# Substitutions in a nanobody designed against a winged helix-turn-helix protein

The target was a winged helix-turn-helix domain-containing protein from Bacteroidales.

Target sequence: MVRLSINDKAYRIWQLLIDEKCMSVQGIAAHTYYEKEHVLLSLGWLIRENLVVLHDDDGVLLAELVTPISEKYY

Starting nanobody, numbered sequentially along the chain: QVQLQESGGGLVQAGGSLRLSCAASGSDVSNYVFGWYRQAPGKEREQVAGISSSGFALYADSVKGRFTISRDNDTVYLQMNSLKPEDTAVYYCAAFEVDTERHRLINSYWGQGTQVTVSS

Modelled complex:
Amino acid sequence: MVRLSINDKAYRIWQLLIDEKCMSVQGIAAHTYYEKEHVLLSLGWLIRENLVVLHDDDGVLLAELVTPISEKYY
Amino acid sequence: QVQLQESGGGLVQAGGSLRLSCAASGSDVSNYVFGWYRQAPGKEREQVAGISSSGFALYADSVKGRFTISRDNDTVYLQMNSLKPEDTAVYYCAAFEVDTERHRLINSYWGQGTQVTVSS
């Protein structure tokens, strides 16, 4: 059994957002297979580090990298 | 107003190493987030590494284990080991001023880039 810290999960979520640009909390959970509460804790860590921003789009919480300047975002 | 100057690029054989530097000037950048980006000919620019103001470092899968980002107040480094021809690109340093209370991007600043060429 492998136990991942919140920092390890945050690392994985950050890598996912490099490729996906912007994702809902639910979408992140679906891609990583992390429990939603662990996704939220990991996003909180990334937000505190100023690596991710979180915004509300019509009732859906979306996570996005602070630095969205990859052409993969278009 | 922040100005960024990259240095340390050049030509190296596959398997070799280079160390890039990014010197920040013009303002106190201690609370900024930094990143290294690269753009290969005919490809889109991609982020390869990021580092928070507290020193928390993150890497793209393609470079993890080979590249190390670090910072020393107003200078950010990228140590690139085990270089591959696929790492050939112009490498850019970027600095991001973030509102730490509202968690929003205030400004972004970019260097002019430094060429890294890895020959096979």

All structures were computed, and the effect of each substitution was inferred from the predicted interface rather than measured.

## V33S and V98S

The predicted effect of V33S with V98S was to reduce binding relative to the starting nanobody, which remained the parent sequence. Val33 in CDR1 had packed against target Asn50, and Val98 in CDR3 against Asn50 and Val66. With serine at both positions, no reliable complex was modelled. The loss of nonpolar surface against these target loops was a plausible cause.

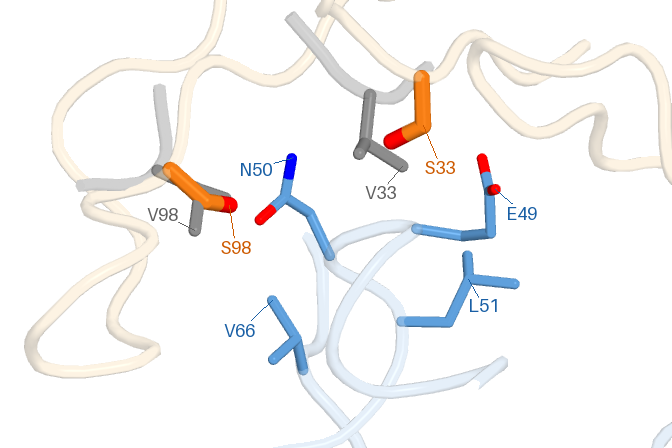
V33S and V98S near target Asn50 and Val66, with old side chains in gray, new ones in orange and target residues in blue. Here and below, any dashes link polar atoms that lie close in one sampled model; the description keeps to bonds found in a majority of the models.

## S108F

S108F yielded a binder predicted to grip the target more firmly, and it became the parent sequence. Ser108 in CDR3 had made no consistent contact, whereas phenylalanine packed against target Pro68. Framework Tyr37 and Trp110 also gained contacts with target Ile69 and Pro68, respectively, although binder Phe56 lost target Leu51. Aromatic rings pack well against proline, so the new ring probably helped seat this hydrophobic loop.

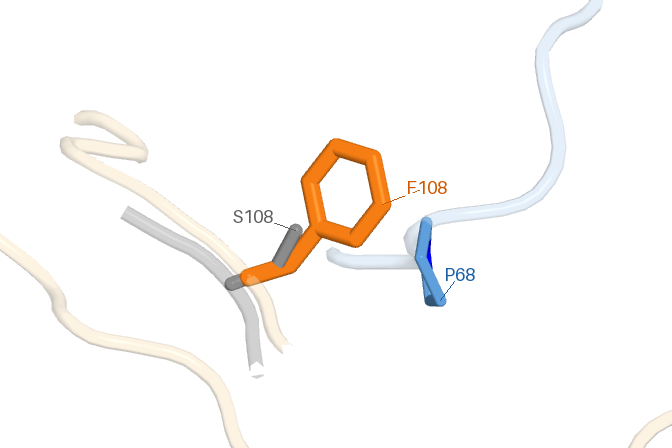
S108F beside target Pro68.

## L58N and Y59L

The modelled grip loosened with L58N and Y59L, and neither was retained. In CDR2, Leu58 had rested against target Tyr11, Trp14 and Leu51, while the backbone of Tyr59 had hydrogen-bonded to target Tyr11 and Gln15. The candidate had no dependable binding pose. A polar asparagine would be expected to suit that hydrophobic patch poorly, although the pair did not isolate it.

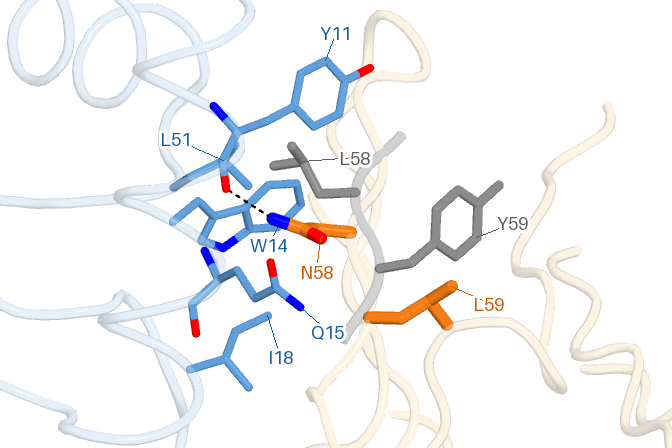
L58N and Y59L near target Tyr11, Trp14, Gln15 and Leu51.

## F96Y and R104P

Together, F96Y and R104P in CDR3 were predicted to improve binding, and both were carried forward. Phe96 had packed on target Val66, Thr67 and Pro68. Tyrosine kept only Val66 of these but added a hydrogen bond to the backbone of target Asn50. Arg104 had grazed target Val53, and proline made no stable contact.

Elsewhere, binder Phe56, Tyr59 and Phe108 gained packing on target Glu49, Tyr11 and Val66, respectively. Binder Tyr37 lost a hydrogen bond to target Thr67, and His103 lost contact with target Ile47. Either the added hydroxyl or a stiffer loop could have been responsible for the gain.

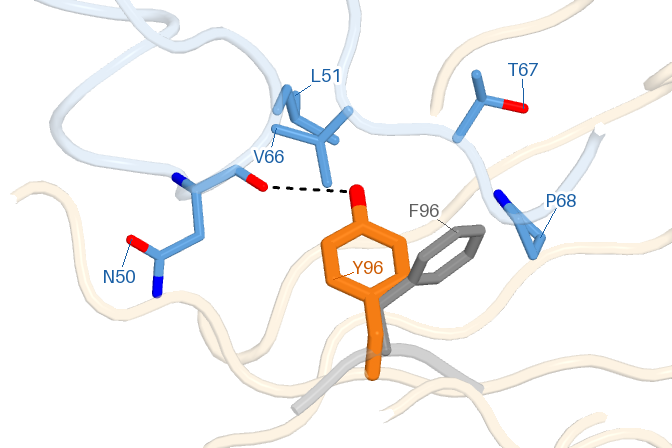
F96Y among target Asn50, Val66, Thr67 and Pro68.

## G50I and E101S

G50I with E101S gave a binder expected to hold the target about as firmly as the parent sequence, which was kept. Gly50 in CDR2 had scarcely reached target Trp14, whereas isoleucine packed on both Trp14 and Leu51. Position 101 in CDR3 made no lasting contact with either side chain. The extra hydrophobic packing brought no evident net benefit.

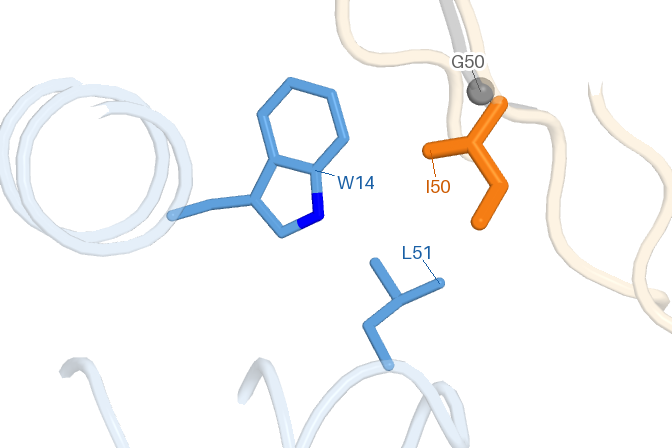
G50I beside target Trp14 and Leu51.

## V98S

The predicted grip loosened sharply with V98S alone, and valine was retained. Serine still packed against target Asn50 and added a hydrogen bond to it through the binder backbone. The contacts therefore did not explain the size of the loss. The branched, nonpolar valine may have covered the site or supported the shape of CDR3 better.

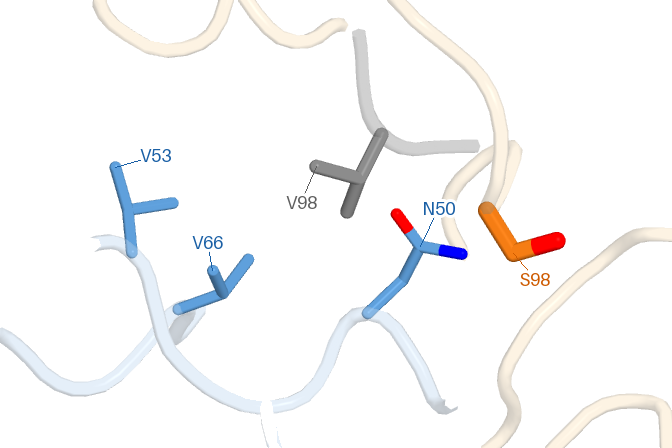
V98S near target Asn50, Val53 and Val66.

## Y59L

The computed effect of Y59L alone was to improve binding, and it entered the parent sequence. Leucine preserved the backbone hydrogen bonds to target Tyr11 and Gln15 but gave up the tyrosine's packing on Tyr11, leaving the gain unexplained by contacts. The result suggested that L58N had caused the earlier loss with L58N and Y59L, although the parent sequence had since changed.

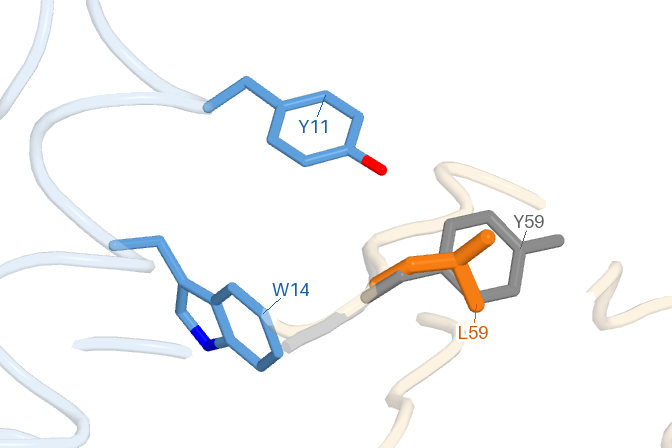
Y59L near target Tyr11 and Trp14.

## V33D

V33D produced a binder predicted to grip far less firmly, and it was discarded. Valine had packed against target Asn50, whereas no credible pose emerged with aspartate. A charged group is costly to bury, and target Glu49 lay nearby, so the site probably preferred a compact nonpolar residue.

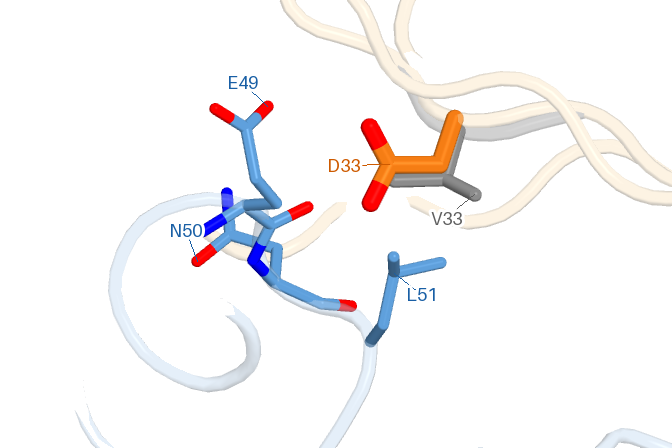
V33D, laid onto the parent sequence's pose, near target Glu49, Asn50 and Leu51.

## V33I and F56Q

The modelled grip weakened greatly with V33I and F56Q, and neither was adopted. Val33 had contacted target Asn50, and Phe56 in CDR2 had packed on target Trp45, Glu49 and Leu51. The complex could no longer be modelled with confidence. Glutamine removed an aromatic ring from a largely hydrophobic site, but the extra bulk of isoleucine may also have contributed.

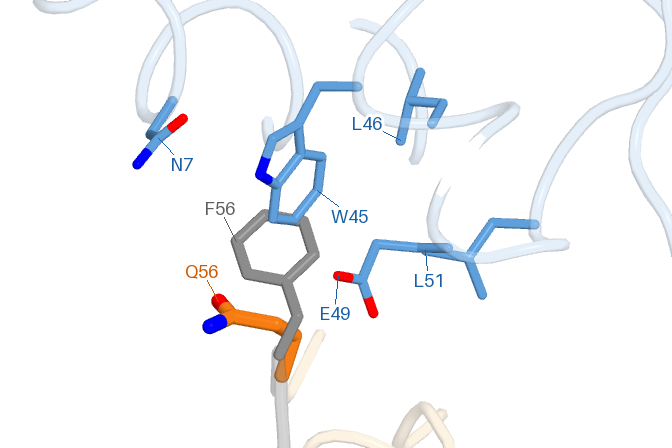
F56Q near target Trp45, Glu49 and Leu51.

## S54L and L59W

S54L with L59W was predicted to reduce binding severely, so the parent sequence stood. Ser54 in CDR2 had hydrogen-bonded to target Glu49, against which leucine could only pack. Trp59 packed on target Tyr11 and kept the backbone bond to Gln15, but lost that to Tyr11. New contacts from binder Asp61 to target Gln15 and binder Leu105 to target Val66 did not compensate. Depriving the carboxylate of a hydroxyl partner was one likely cost.

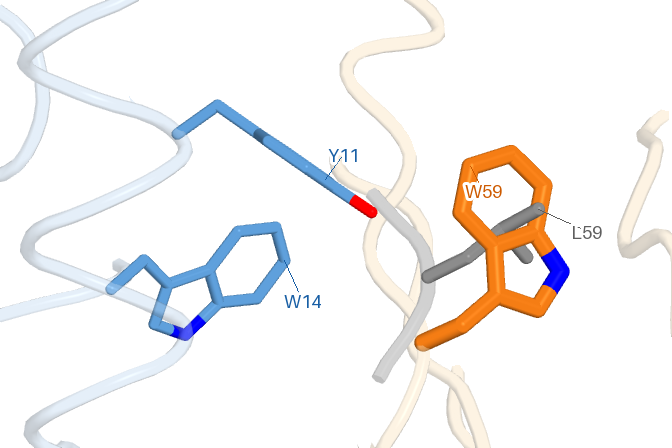
L59W near target Tyr11 and Trp14.

## G50S and L59T

G50S with L59T yielded a binder with essentially the same predicted grip, and neither was carried forward. Ser50 packed on target Trp14, which glycine had only brushed. Thr59 kept the backbone bond to target Tyr11 but not to Gln15, which binder Asp61 engaged instead. Binder Leu58 lost target Leu51. These exchanges may have offset one another.

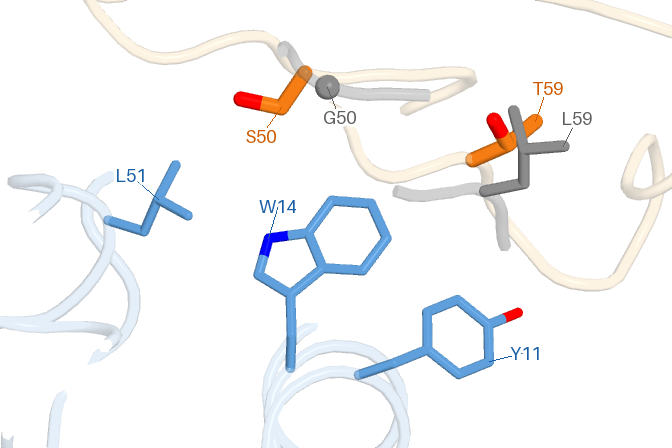
G50S and L59T near target Tyr11, Trp14 and Leu51.

## F56I and L58I

The computed grip loosened markedly with F56I and L58I, and both were dropped. Ile56 still packed on target Trp45 and Glu49, and Ile58 on Tyr11 and Trp14, but neither reached Leu51 as its predecessor had. Ile58 instead met target Gln15, to which binder Asp61 also hydrogen-bonded. Both replacements were hydrophobic, suggesting that side-chain shape mattered here.

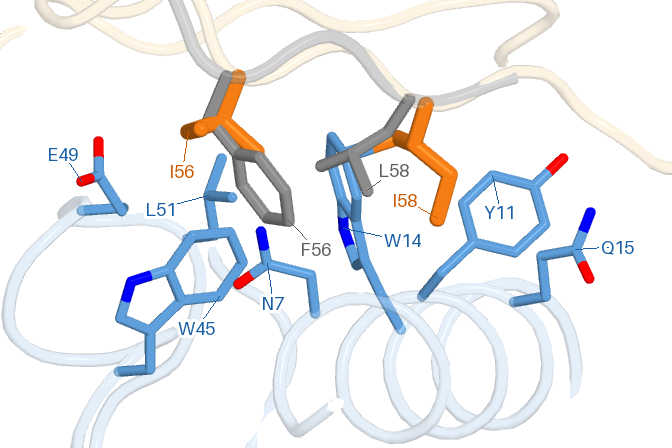
F56I and L58I among target Tyr11, Trp14, Trp45, Glu49 and Leu51.

## F56W and Y96W

The predicted effect of F56W with Y96W was to reduce binding, and the parent sequence was unchanged. Trp56 kept the contacts of phenylalanine and extended to target Asn7, Ala10, Tyr11 and Leu46. Trp96 preserved the bond to the target Asn50 backbone and the packing on Val66, and added Pro68. The broader contacts did not account for the decline, though one or both larger rings may have fitted less comfortably.

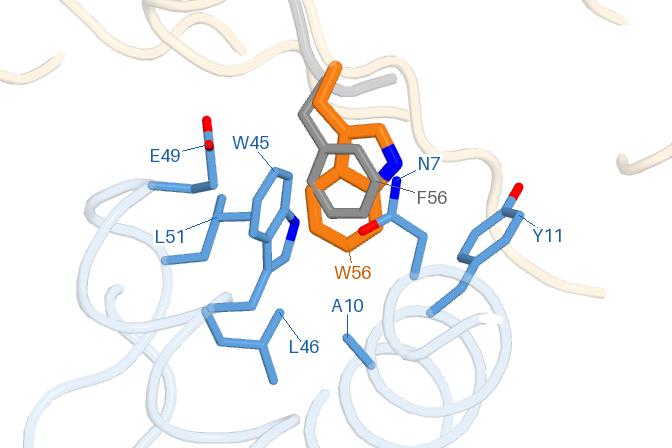
F56W among target Asn7, Tyr11, Trp45, Leu46, Glu49 and Leu51.

## L59G and Y96H

L59G with Y96H gave a binder expected to grip less firmly, and it was set aside. His96 reproduced the tyrosine's contacts with target Asn50 and Val66. Gly59 kept the backbone bond to target Gln15 but lost that to Tyr11, and neighbouring Leu58 lost target Leu51. Glycine may have made this segment too flexible, although the smaller ring at position 96 could also have mattered.

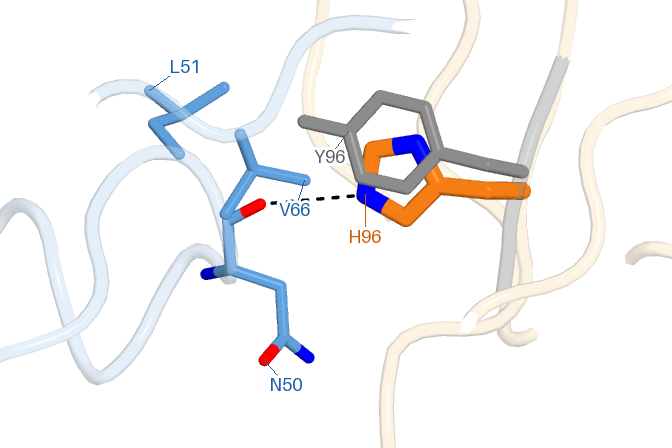
Y96H near target Asn50, Leu51 and Val66.

## S54V and L58S

The modelled grip slackened greatly with S54V and L58S, and neither was kept. Val54 lost the hydrogen bond to target Glu49 and only grazed Trp45. Ser58 stayed on target Trp14 but exchanged Tyr11 and Leu51 for packing and a hydrogen bond at Gln15.

The binder also shifted, separating its Ser52 from target Glu49 and its Gln47 from target Trp14. Binder Val33, Ser53 and Phe56 found new contacts with target Leu51, Glu49 and Tyr11, respectively. These apparently could not make up for a nonpolar group at a polar site and the reverse nearby.

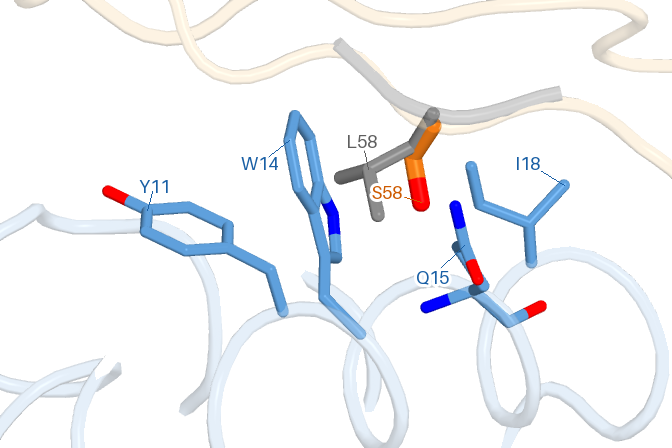
L58S near target Tyr11, Trp14, Gln15 and Ile18, with the old binder laid onto the new pose.

## R102S and H103G

R102S with H103G was predicted to improve binding, and the candidate became the parent sequence. Neither original CDR3 residue had a persistent contact. Ser102 likewise had none, and Gly103 lay just within reach of target Asn50. The adjacent Pro104, however, now packed on target Asn50 and Val53. The smaller residues may together have let the loop settle against the target.

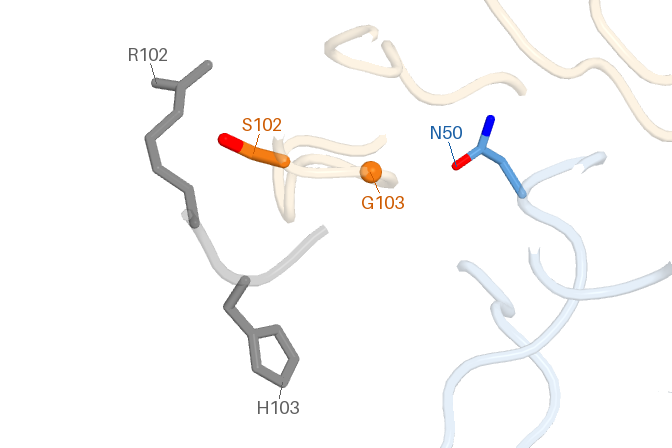
R102S and H103G near target Asn50, with the old binder laid onto the new pose.

## V98S with the altered CDR3

In this background, V98S yielded a binder predicted to grip far less firmly, and valine stayed. Serine again kept the packing on target Asn50 and added a backbone hydrogen bond, but the pose moved. Binder Pro104 gained contacts with target Glu64 and Thr67, and binder Leu105 with Ile69. Binder Tyr37 lost target Pro68 and Ile69, and binder Leu58 lost Leu51. The repeated decline was consistent with valine supporting the fit of CDR3.

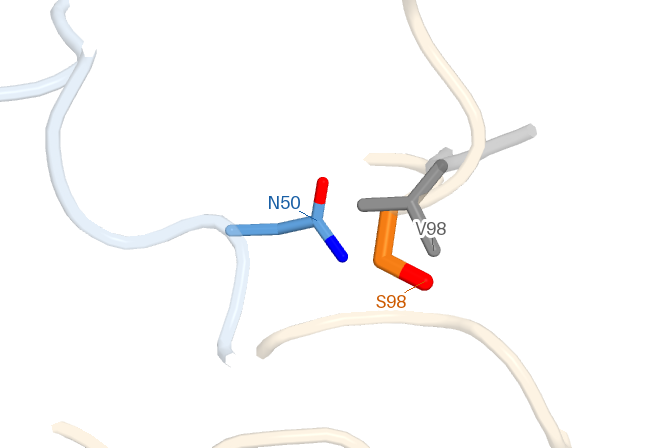
V98S beside target Asn50.

## F56I

The computed grip loosened with F56I alone, and phenylalanine was retained. Isoleucine packed on target Trp45 and Glu49 but fell short of Leu51. A flat phenyl ring probably filled this site better. The decline was milder than with F56I and L58I together, suggesting an additional cost from L58I, although the parent sequences differed.

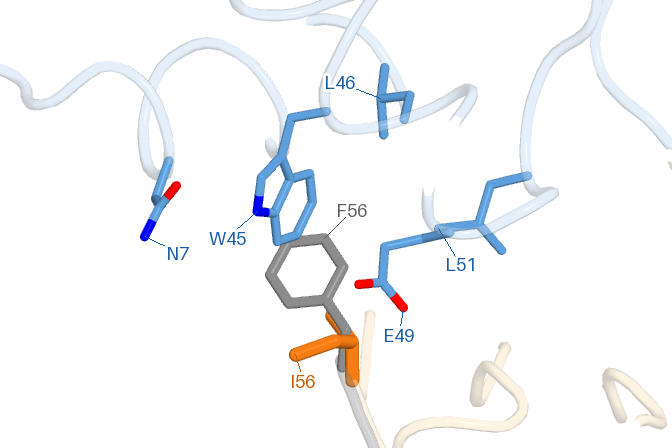
F56I near target Trp45, Glu49 and Leu51.

## The resulting design

The best design carried Y59L, F96Y, R102S, H103G, R104P and S108F. It had a confidently modelled interface and was predicted to bind far better than the starting nanobody.

Final sequence: QVQLQESGGGLVQAGGSLRLSCAASGSDVSNYVFGWYRQAPGKEREQVAGISSSGFALLADSVKGRFTISRDNDTVYLQMNSLKPEDTAVYYCAAYEVDTESGPLINFYWGQGTQVTVSS

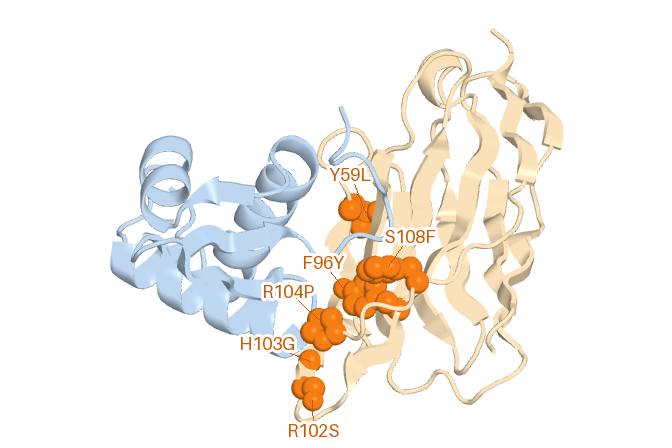
The final complex, with the target in pale blue, the binder in pale orange and side chains that differ from the start as orange spheres.

## What the predictions favored

Against the target's helices, the predictions favored Phe56 on Trp45, Glu49 and Leu51, and Leu58 on Tyr11, Trp14 and Leu51. Binder Ser52 and Ser54 supplied small hydrogen-bond donors to target Glu49. Position 59 bonded to target Tyr11 and Gln15 through its backbone, and leucine was preferred there to tyrosine.

Against the target's loops, they favored an aromatic Phe108, which covered Val66 through Pro68 while framework Tyr37 and Trp110 packed on Pro68 and Ile69. Around target Asn50, they favored compact valines at binder positions 33 and 98. Tyr96, bonded to the target Asn50 backbone, and Ser102, Gly103 and Pro104 also belonged to the preferred CDR3, although each was introduced as part of a pair.

The clearest changes to avoid were serine at binder position 98, aspartate at 33 and isoleucine at 56. Every candidate that replaced Ser54 or Leu58 also lost predicted binding, though always alongside another substitution. Added contacts were not sufficient, since neither filling position 50 nor enlarging the rings at 56 and 96 improved the predictions.